Mutations in a minibinder designed against a DUF5615 domain-containing protein

The target is a bacterial DUF5615 domain-containing protein.

Target sequence: MNFFSDHDVYGQTIKFLHAHGHSVTRAQDVGLADAEDLEILRHATNHNLILLTRDSDFGILVFQQQEYSRGVIFLRVHPITLHAVHQQLLRVLAELTEAELYRSFITVESTRYRLRKLP

Starting binder sequence: MSERERRRNEQTQRLLVIFAEIAERIRRIGSPRLRRQYKKFKELLAYVIIDDDNEEELARLERYASRPGQVDELRRFARRIRAVVDAQ

Here is the predicted structure of the unmutated complex.
């Protein structure tokens, strides 16, 4: 799958996704290293990319702006929970198709994930 | 759109109104300690808003508002948020 990560997603997560056959474009790779959250969200939307983020503010923006990328994966992760959260991320990518991720907001935690359909 | 989805979207919009009120309140707070209380409370509310099953997040928000030393306004916000979540 093709992902777009904001500047706060851990490099270990990006390496993890690459090792599992996924493509990740980072905000800093497209000149958005210092961009506002709304600009990052609009880039993902305009390029039909699934947004990866650790920032709950993207959740707020998605519901406020009613702008939709292909989907948002929100990682509730800290350095000590990386392994556990990455296992749940694998479950998301194994259990859901790209079509099922479409217009979905997915919260990924150390012990579970939850999906919410975007309006 | 299903009835469940419509109700959830309505709940979300009502919670976003409260979120905006808190954000505006923060802009007027000069005390670093008080600003920190409101910022943390707003973060907890963000989790209530974005989570599909938000009871656990709401309970965390309520516990935070009830800690000794928290301003009464946080408890009032927490009660409003609970009312929104519990409404049909």
């Amino acid at each position: 799958m093709n992902f777009f990560s904001d500047h706060d997603v851990y490099g270990q997560t990006i390496k993890f996704l690459h090792a599992h056959g996924h493509s990740v474009t980072r905000a800093q790779d497209v000149g958005l290293a210092d961009a506002e959250d709304l600009e990052i969200l609009r880039h993902a939307t305009n390029h039909n990319l699934i947004l990866l983020t650790r920032d709950s503010d993207f959740g707020i923006l998605v519901f406020q702006q009613q702008e939709y990328s292909r989907g948002v994966i929100f990682l509730r992760v800290h350095p000590i929970t990386l392994h556990a959260v990455h296992q749940q991320l694998l479950r998301v990518l194994a259990e859901l198709t790209e079509a099922e991720l479409y217009r979905s907001f997915i919260t990924v935690e150390s012990t579970r994930y939850r999906l919410r359909k975007l309006p | 759109m299903s009835e469940r989805e419509r109700r959830r979207n309505e709940q979300t919009q009502r919670l976003l109104v409260i979120f905006a009120e808190i954000a505006e309140r923060i802009r007027r707070i000069g005390s670093p300690r008080l600003r920190r209380q409101y910022k943390k409370f707003k973060e907890l509310l963000a989790y209530v808003i974005i989570d599909d099953d938000n009871e656990e997040e709401l309970a965390r928000l309520e516990r935070y508002a009830s800690r000794p030393g928290q301003v009464d306004e946080l408890r009032r916000f927490a009660r409003r948020i609970r009312a929104v979540v519990d409404a049909q």

All structures and effects on binding described here come from computational prediction, not from laboratory measurement.

In round 1, N9R/T12A/Y47R/I50V is predicted to be a much worse binder than the starting design, which remains the incumbent, or best design so far. The variant has no reliable bound pose. In the incumbent, the binder's N9 and T12, on helix 1, rest against target P119 and F63 respectively, and T12 hydrogen-bonds to target R116. On helix 2, Y47 lies against target F74 and R76, and I50 against target G59, F63, F74 and F105. Smaller side chains at 12 and 50 and an arginine beside target R76 could each do harm.

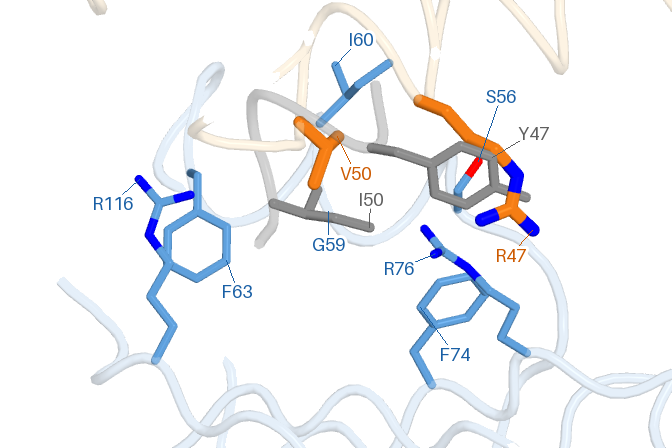
Binder mutations I50V and Y47R near target F63, F74 and R76, with old side chains in gray, new ones in orange and target residues in blue. Throughout, dashed lines are the polar contacts of just the one model drawn; some don't hold up in repeat predictions, and the text doesn't count them.

In round 2, the binder bearing R8Q/I50M is predicted to engage the target more tightly than the incumbent does, and replaces it. Q8 keeps the arginine's contact with target R116 without the like charge. M50 keeps all the isoleucine's partners and adds target S56 and I60, although binder L16 loses touch with target I60. A flexible, unbranched methionine may fit this aromatic patch better, but the gain cannot be assigned to either mutation alone.

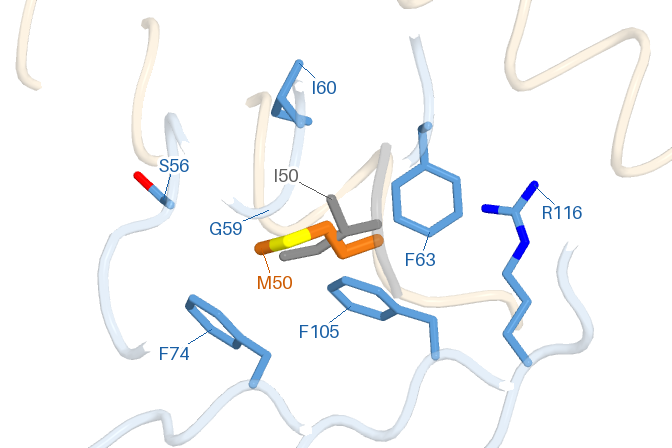
Binder mutation I50M among target S56, G59, I60, F63, F74 and F105.

In round 3, N9Q leaves predicted binding about unchanged, and the incumbent stays. Here the binder's N9 only grazes target R116 and P119, and Q9 only grazes P119, so little contact is at stake.

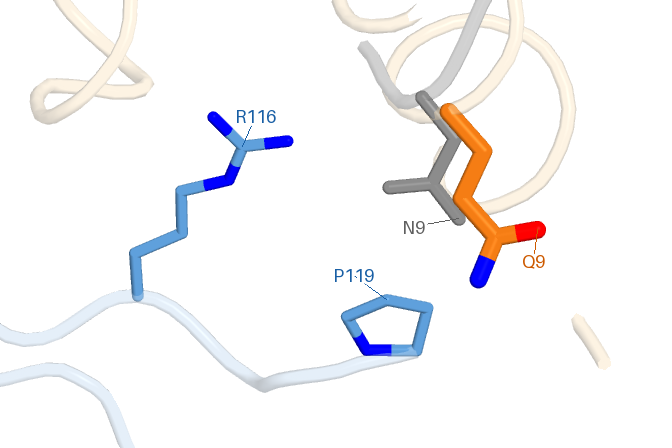
Binder mutation N9Q with target R116 and P119.

In round 4, Q8R/F19R/K40D/D52G is predicted to be a better binder than the incumbent, and all four mutations are carried forward. R19, on binder helix 1, touches target I60 as the phenylalanine did and adds a salt bridge to target D57. Arginine suits such a spot because its nonpolar stem can pack while its tip pairs with an acid. The restored R8 again sits near the like charge of target R116, and position 40 has no stable target contact before or after. In the loop, D52 lay against target R116, whereas G52 only brushes target L115 and R116.

Elsewhere, binder E43 gains a hydrogen bond to target S56 and binder D51 comes close to target E109, while binder L16 loses target F63 and binder K42 loses its salt bridge to target D57. R19 is a plausible source of the gain, but it is not tested alone.

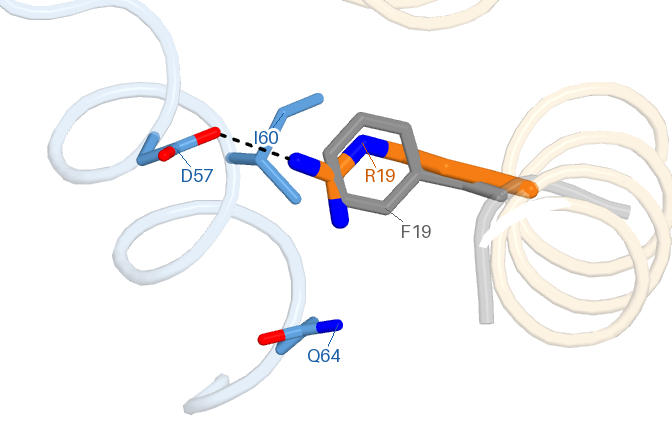
Binder mutation F19R with target D57, I60 and Q64.

In round 5, the binder bearing T12R/V17G/Y47R/M50V is predicted to engage the target far less tightly than the incumbent does, and is dropped. No credible complex emerges. As in round 1, the binder gives up the threonine that bonds to target R116, the tyrosine on target F74 and R76, and part of the side chain at 50. Both new arginines would face target arginines. Binder V17 makes no lasting target contact, but glycine there may weaken helix 1.

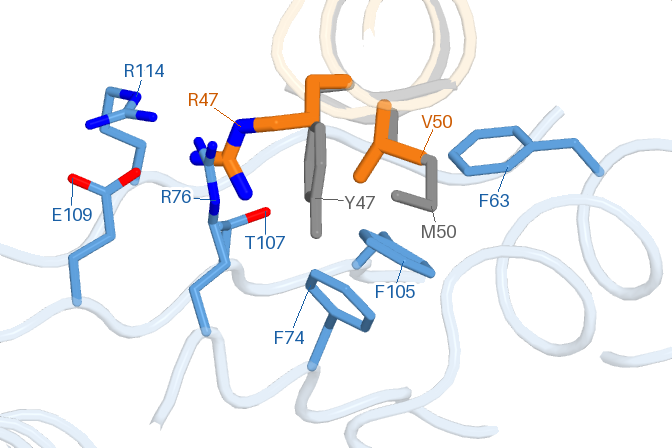
Binder mutations M50V and Y47R, laid onto the earlier design's pose, with target F63, F74, R76 and F105.

In round 6, M50L/E56D leaves predicted binding about level with the incumbent, which is retained. L50 reaches everything the methionine does, plus target I60, and D56 on binder helix 3 preserves the salt bridge to target R112. Binder E5 and E57 gain salt bridges to target K117 and R112 respectively, and binder Q13 bonds to the backbone of target F63, with no net benefit. Both conservative replacements appear to be tolerated.

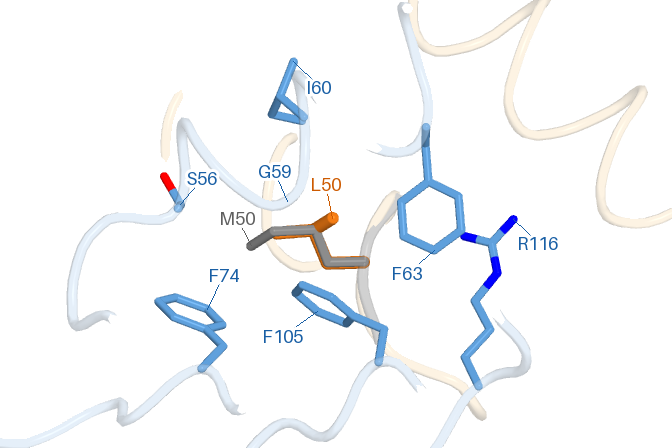
Binder mutation M50L among target S56, G59, I60, F63, F74 and F105.

In round 7, T12D/E43Y/D51Q/G52Y is predicted to be a much worse binder than the incumbent and is set aside. D12 forms a salt bridge with target R116 but gives up the threonine's packing on target F63. Y43 loses the hydrogen bond to target S56. Q51 trades a salt bridge with target R114 for hydrogen bonds to target T107 and R114, and Y52 settles against target R116. The binder also shifts, separating its M50 from target S56 and its E57 from target R76 and E109. The new contacts seem not to compensate for the disturbed fit.

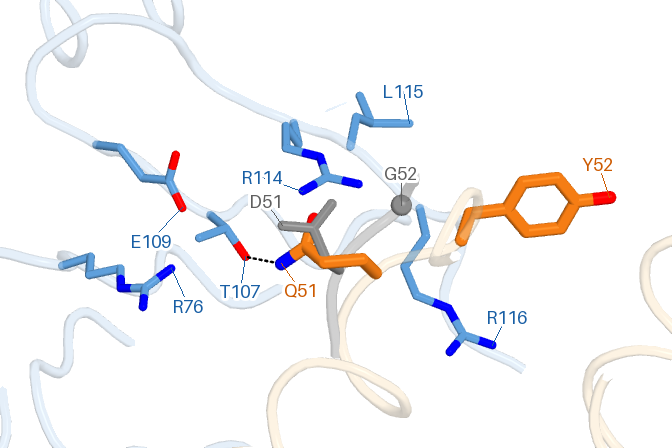
Binder mutations D51Q and G52Y with target T107, E109, R114 and R116.

In round 8, the binder bearing N9Q is predicted to engage the target less tightly than the incumbent does, and is not kept. In this incumbent, N9 rests on target P119, whereas Q9 finds no stable partner. The same mutation is neutral in round 3, where that contact is marginal, so the value of the asparagine probably depends on the rest of the design.

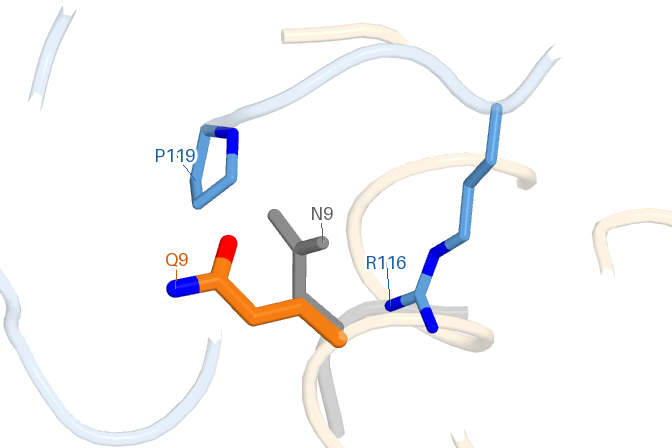
Binder mutation N9Q beside target R116 and P119.

In round 9, E43K/E57I weakens predicted binding, and the incumbent stands. K43 removes a like charge near target D57 but loses the hydrogen bond to target S56. On binder helix 3, E57 forms salt bridges with target R76 and R114, despite lying near target E109, while I57 has no steady contact. Binder D51 picks up target R76 and T107, binder N54 meets target R114, and binder R60 moves away from target R76. These adjustments apparently do not make up for the two glutamates.

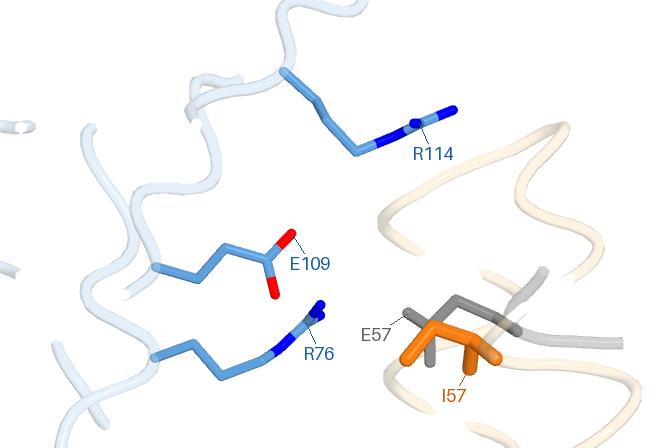
Binder mutation E57I with target R76, E109 and R114.

In round 10, Y47G/M50D/D51E/A78L is predicted to be a much worse binder than the incumbent and is discarded. The model cannot place it with confidence. G47 removes the ring that covers target F74 and R76, and D50 would bury a charge among target F63, F74 and F105. E51 keeps an acid near both target R114 and E109, while A78, on binder helix 4, has no steady target contact to lose. The first two mutations are the likeliest causes.

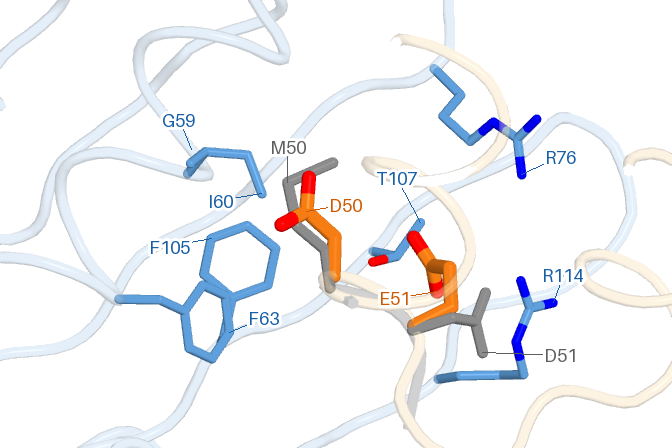
Binder mutations M50D and D51E, laid onto the earlier design's pose, with target F63, F105, T107 and R114.

In round 11, the binder bearing M50W is predicted to engage the target far less tightly than the incumbent does, and is rejected. This mutation alone leaves no dependable pose. The space that binder M50 occupies between target S56, G59, F63, F74 and F105 is probably too confined for a rigid double ring, so hydrophobicity is not enough.

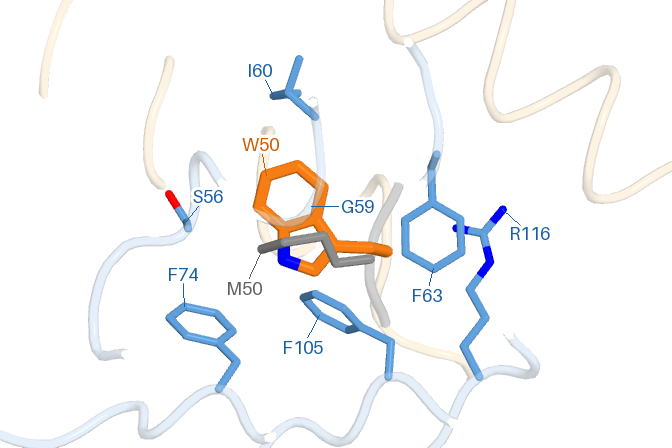
Binder mutation M50W among target S56, G59, F63, F74 and F105.

In round 12, E43L/A46V lowers predicted binding, and the incumbent is unchanged. L43 cannot hydrogen-bond to target S56 and hardly reaches it. V46 contacts target I60 just as the alanine does, and binder M50 loses target S56. As in rounds 7 and 9, replacing binder E43 accompanies a loss, which suggests that its hydrogen bond matters, although another mutation is present each time.

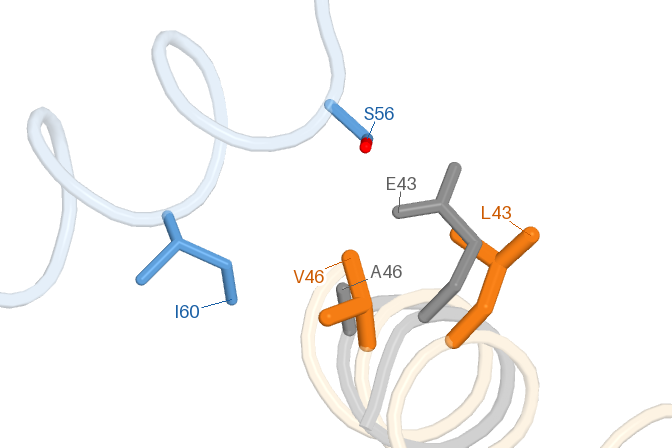
Binder mutations A46V and E43L with target S56 and I60.

In round 13, M50V/E57L is predicted to be a much worse binder than the incumbent and is not adopted. V50 still touches target G59 and the three phenylalanines but no longer reaches target S56, which binder Y47 now contacts. L57 lies against target R76 without either of the glutamate's salt bridges. Poorer filling at 50 and lost charge pairing at 57 may both contribute.

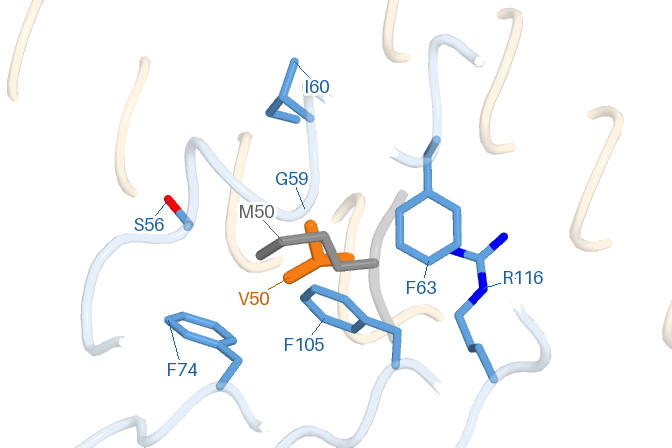
Binder mutation M50V among target S56, G59, F63, F74 and F105.

In round 14, the binder bearing D51V is predicted to engage the target more tightly than the incumbent does, and takes its place. D51, on helix 2, forms a salt bridge with target R114 but also sits near the acidic target E109. V51 gives up both charge interactions and packs against target T107 and R114. Binder L16 and I49 also gain contact with target F63, and binder K42 regains its salt bridge to target D57. The mutation acts alone here, so compact nonpolar packing without the repulsion seems to be worth more than the lost salt bridge.

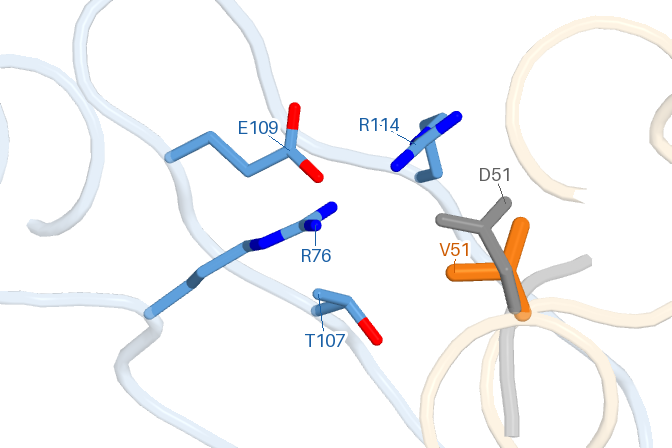
Binder mutation D51V with target R76, T107, E109 and R114.

In round 15, T12L/L16Y/I49W/E57W sharply weakens predicted binding, and the incumbent is kept. No trustworthy pose is found. The binder's T12, L16 and I49 all pack around target F63, with L16 also touching target I60 and Q64, and I49 touching target I60 and bonding to target R116 through the backbone. Enlarging all three probably crowds this area, and W57 cannot form the salt bridges to target R76 and R114.

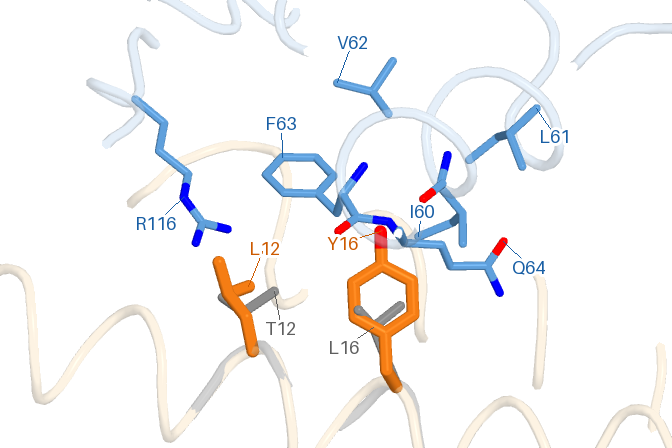
Binder mutations L16Y and T12L, laid onto the earlier design's pose, with target I60, F63, Q64 and R116.

In round 16, T12M is predicted to be a much worse binder than the incumbent and is not retained. M12 touches both target F63 and R116 but lacks the threonine's hydrogen bond to R116. This single mutation suggests that the binder needs a small hydroxyl-bearing side chain here, consistent with the large predicted losses in the variants carrying alanine, arginine, aspartate or leucine at 12.

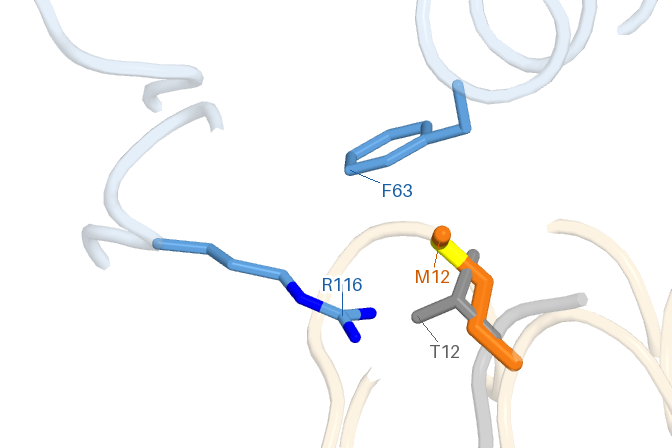
Binder mutation T12M with target F63 and R116.

The best design overall is the round 14 variant, which differs from the start by F19R/K40D/I50M/D51V/D52G. It is predicted to bind far better than the starting design, and its interface is modelled with confidence.

Final binder sequence: MSERERRRNEQTQRLLVIRAEIAERIRRIGSPRLRRQYKDFKELLAYVIMVGDNEEELARLERYASRPGQVDELRRFARRIRAVVDAQ

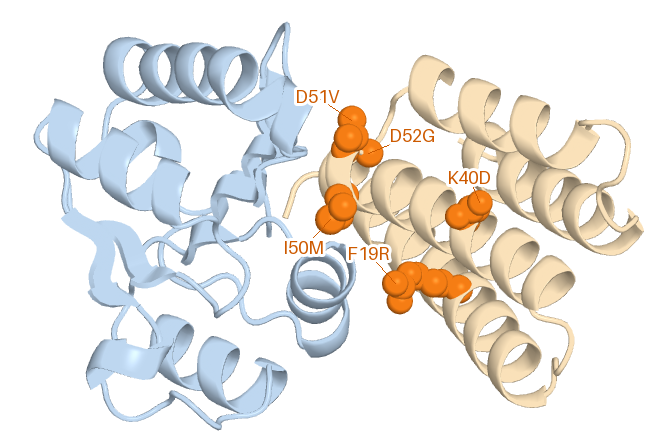
The whole final complex, with the target in pale blue, the binder in pale orange and the side chains that differ from the start as orange spheres.

The predictions favor a binder that covers target I60, F63, F74 and F105 with closely fitted nonpolar side chains. Binder position 50 is central and suits methionine or leucine, supported by L16, A46, Y47 and I49. Threonine is favored at binder position 12, where it both packs on target F63 and bonds to target R116, and valine at 51, against target T107 and R114.

Around this core, the favored binder has acids at 56 and 57 for target R112, R76 and R114, R19 and K42 for target D57, E43 for target S56, and N9 near target P119. Of these, only N9 is tested alone. The predictions argue against tryptophan at binder position 50, methionine at 12, and aspartate at 51 beside target E109. On the weaker evidence of combined mutations, they also discourage valine or a charge at 50, removal of Y47, nonpolar residues at 57, and added bulk around target F63.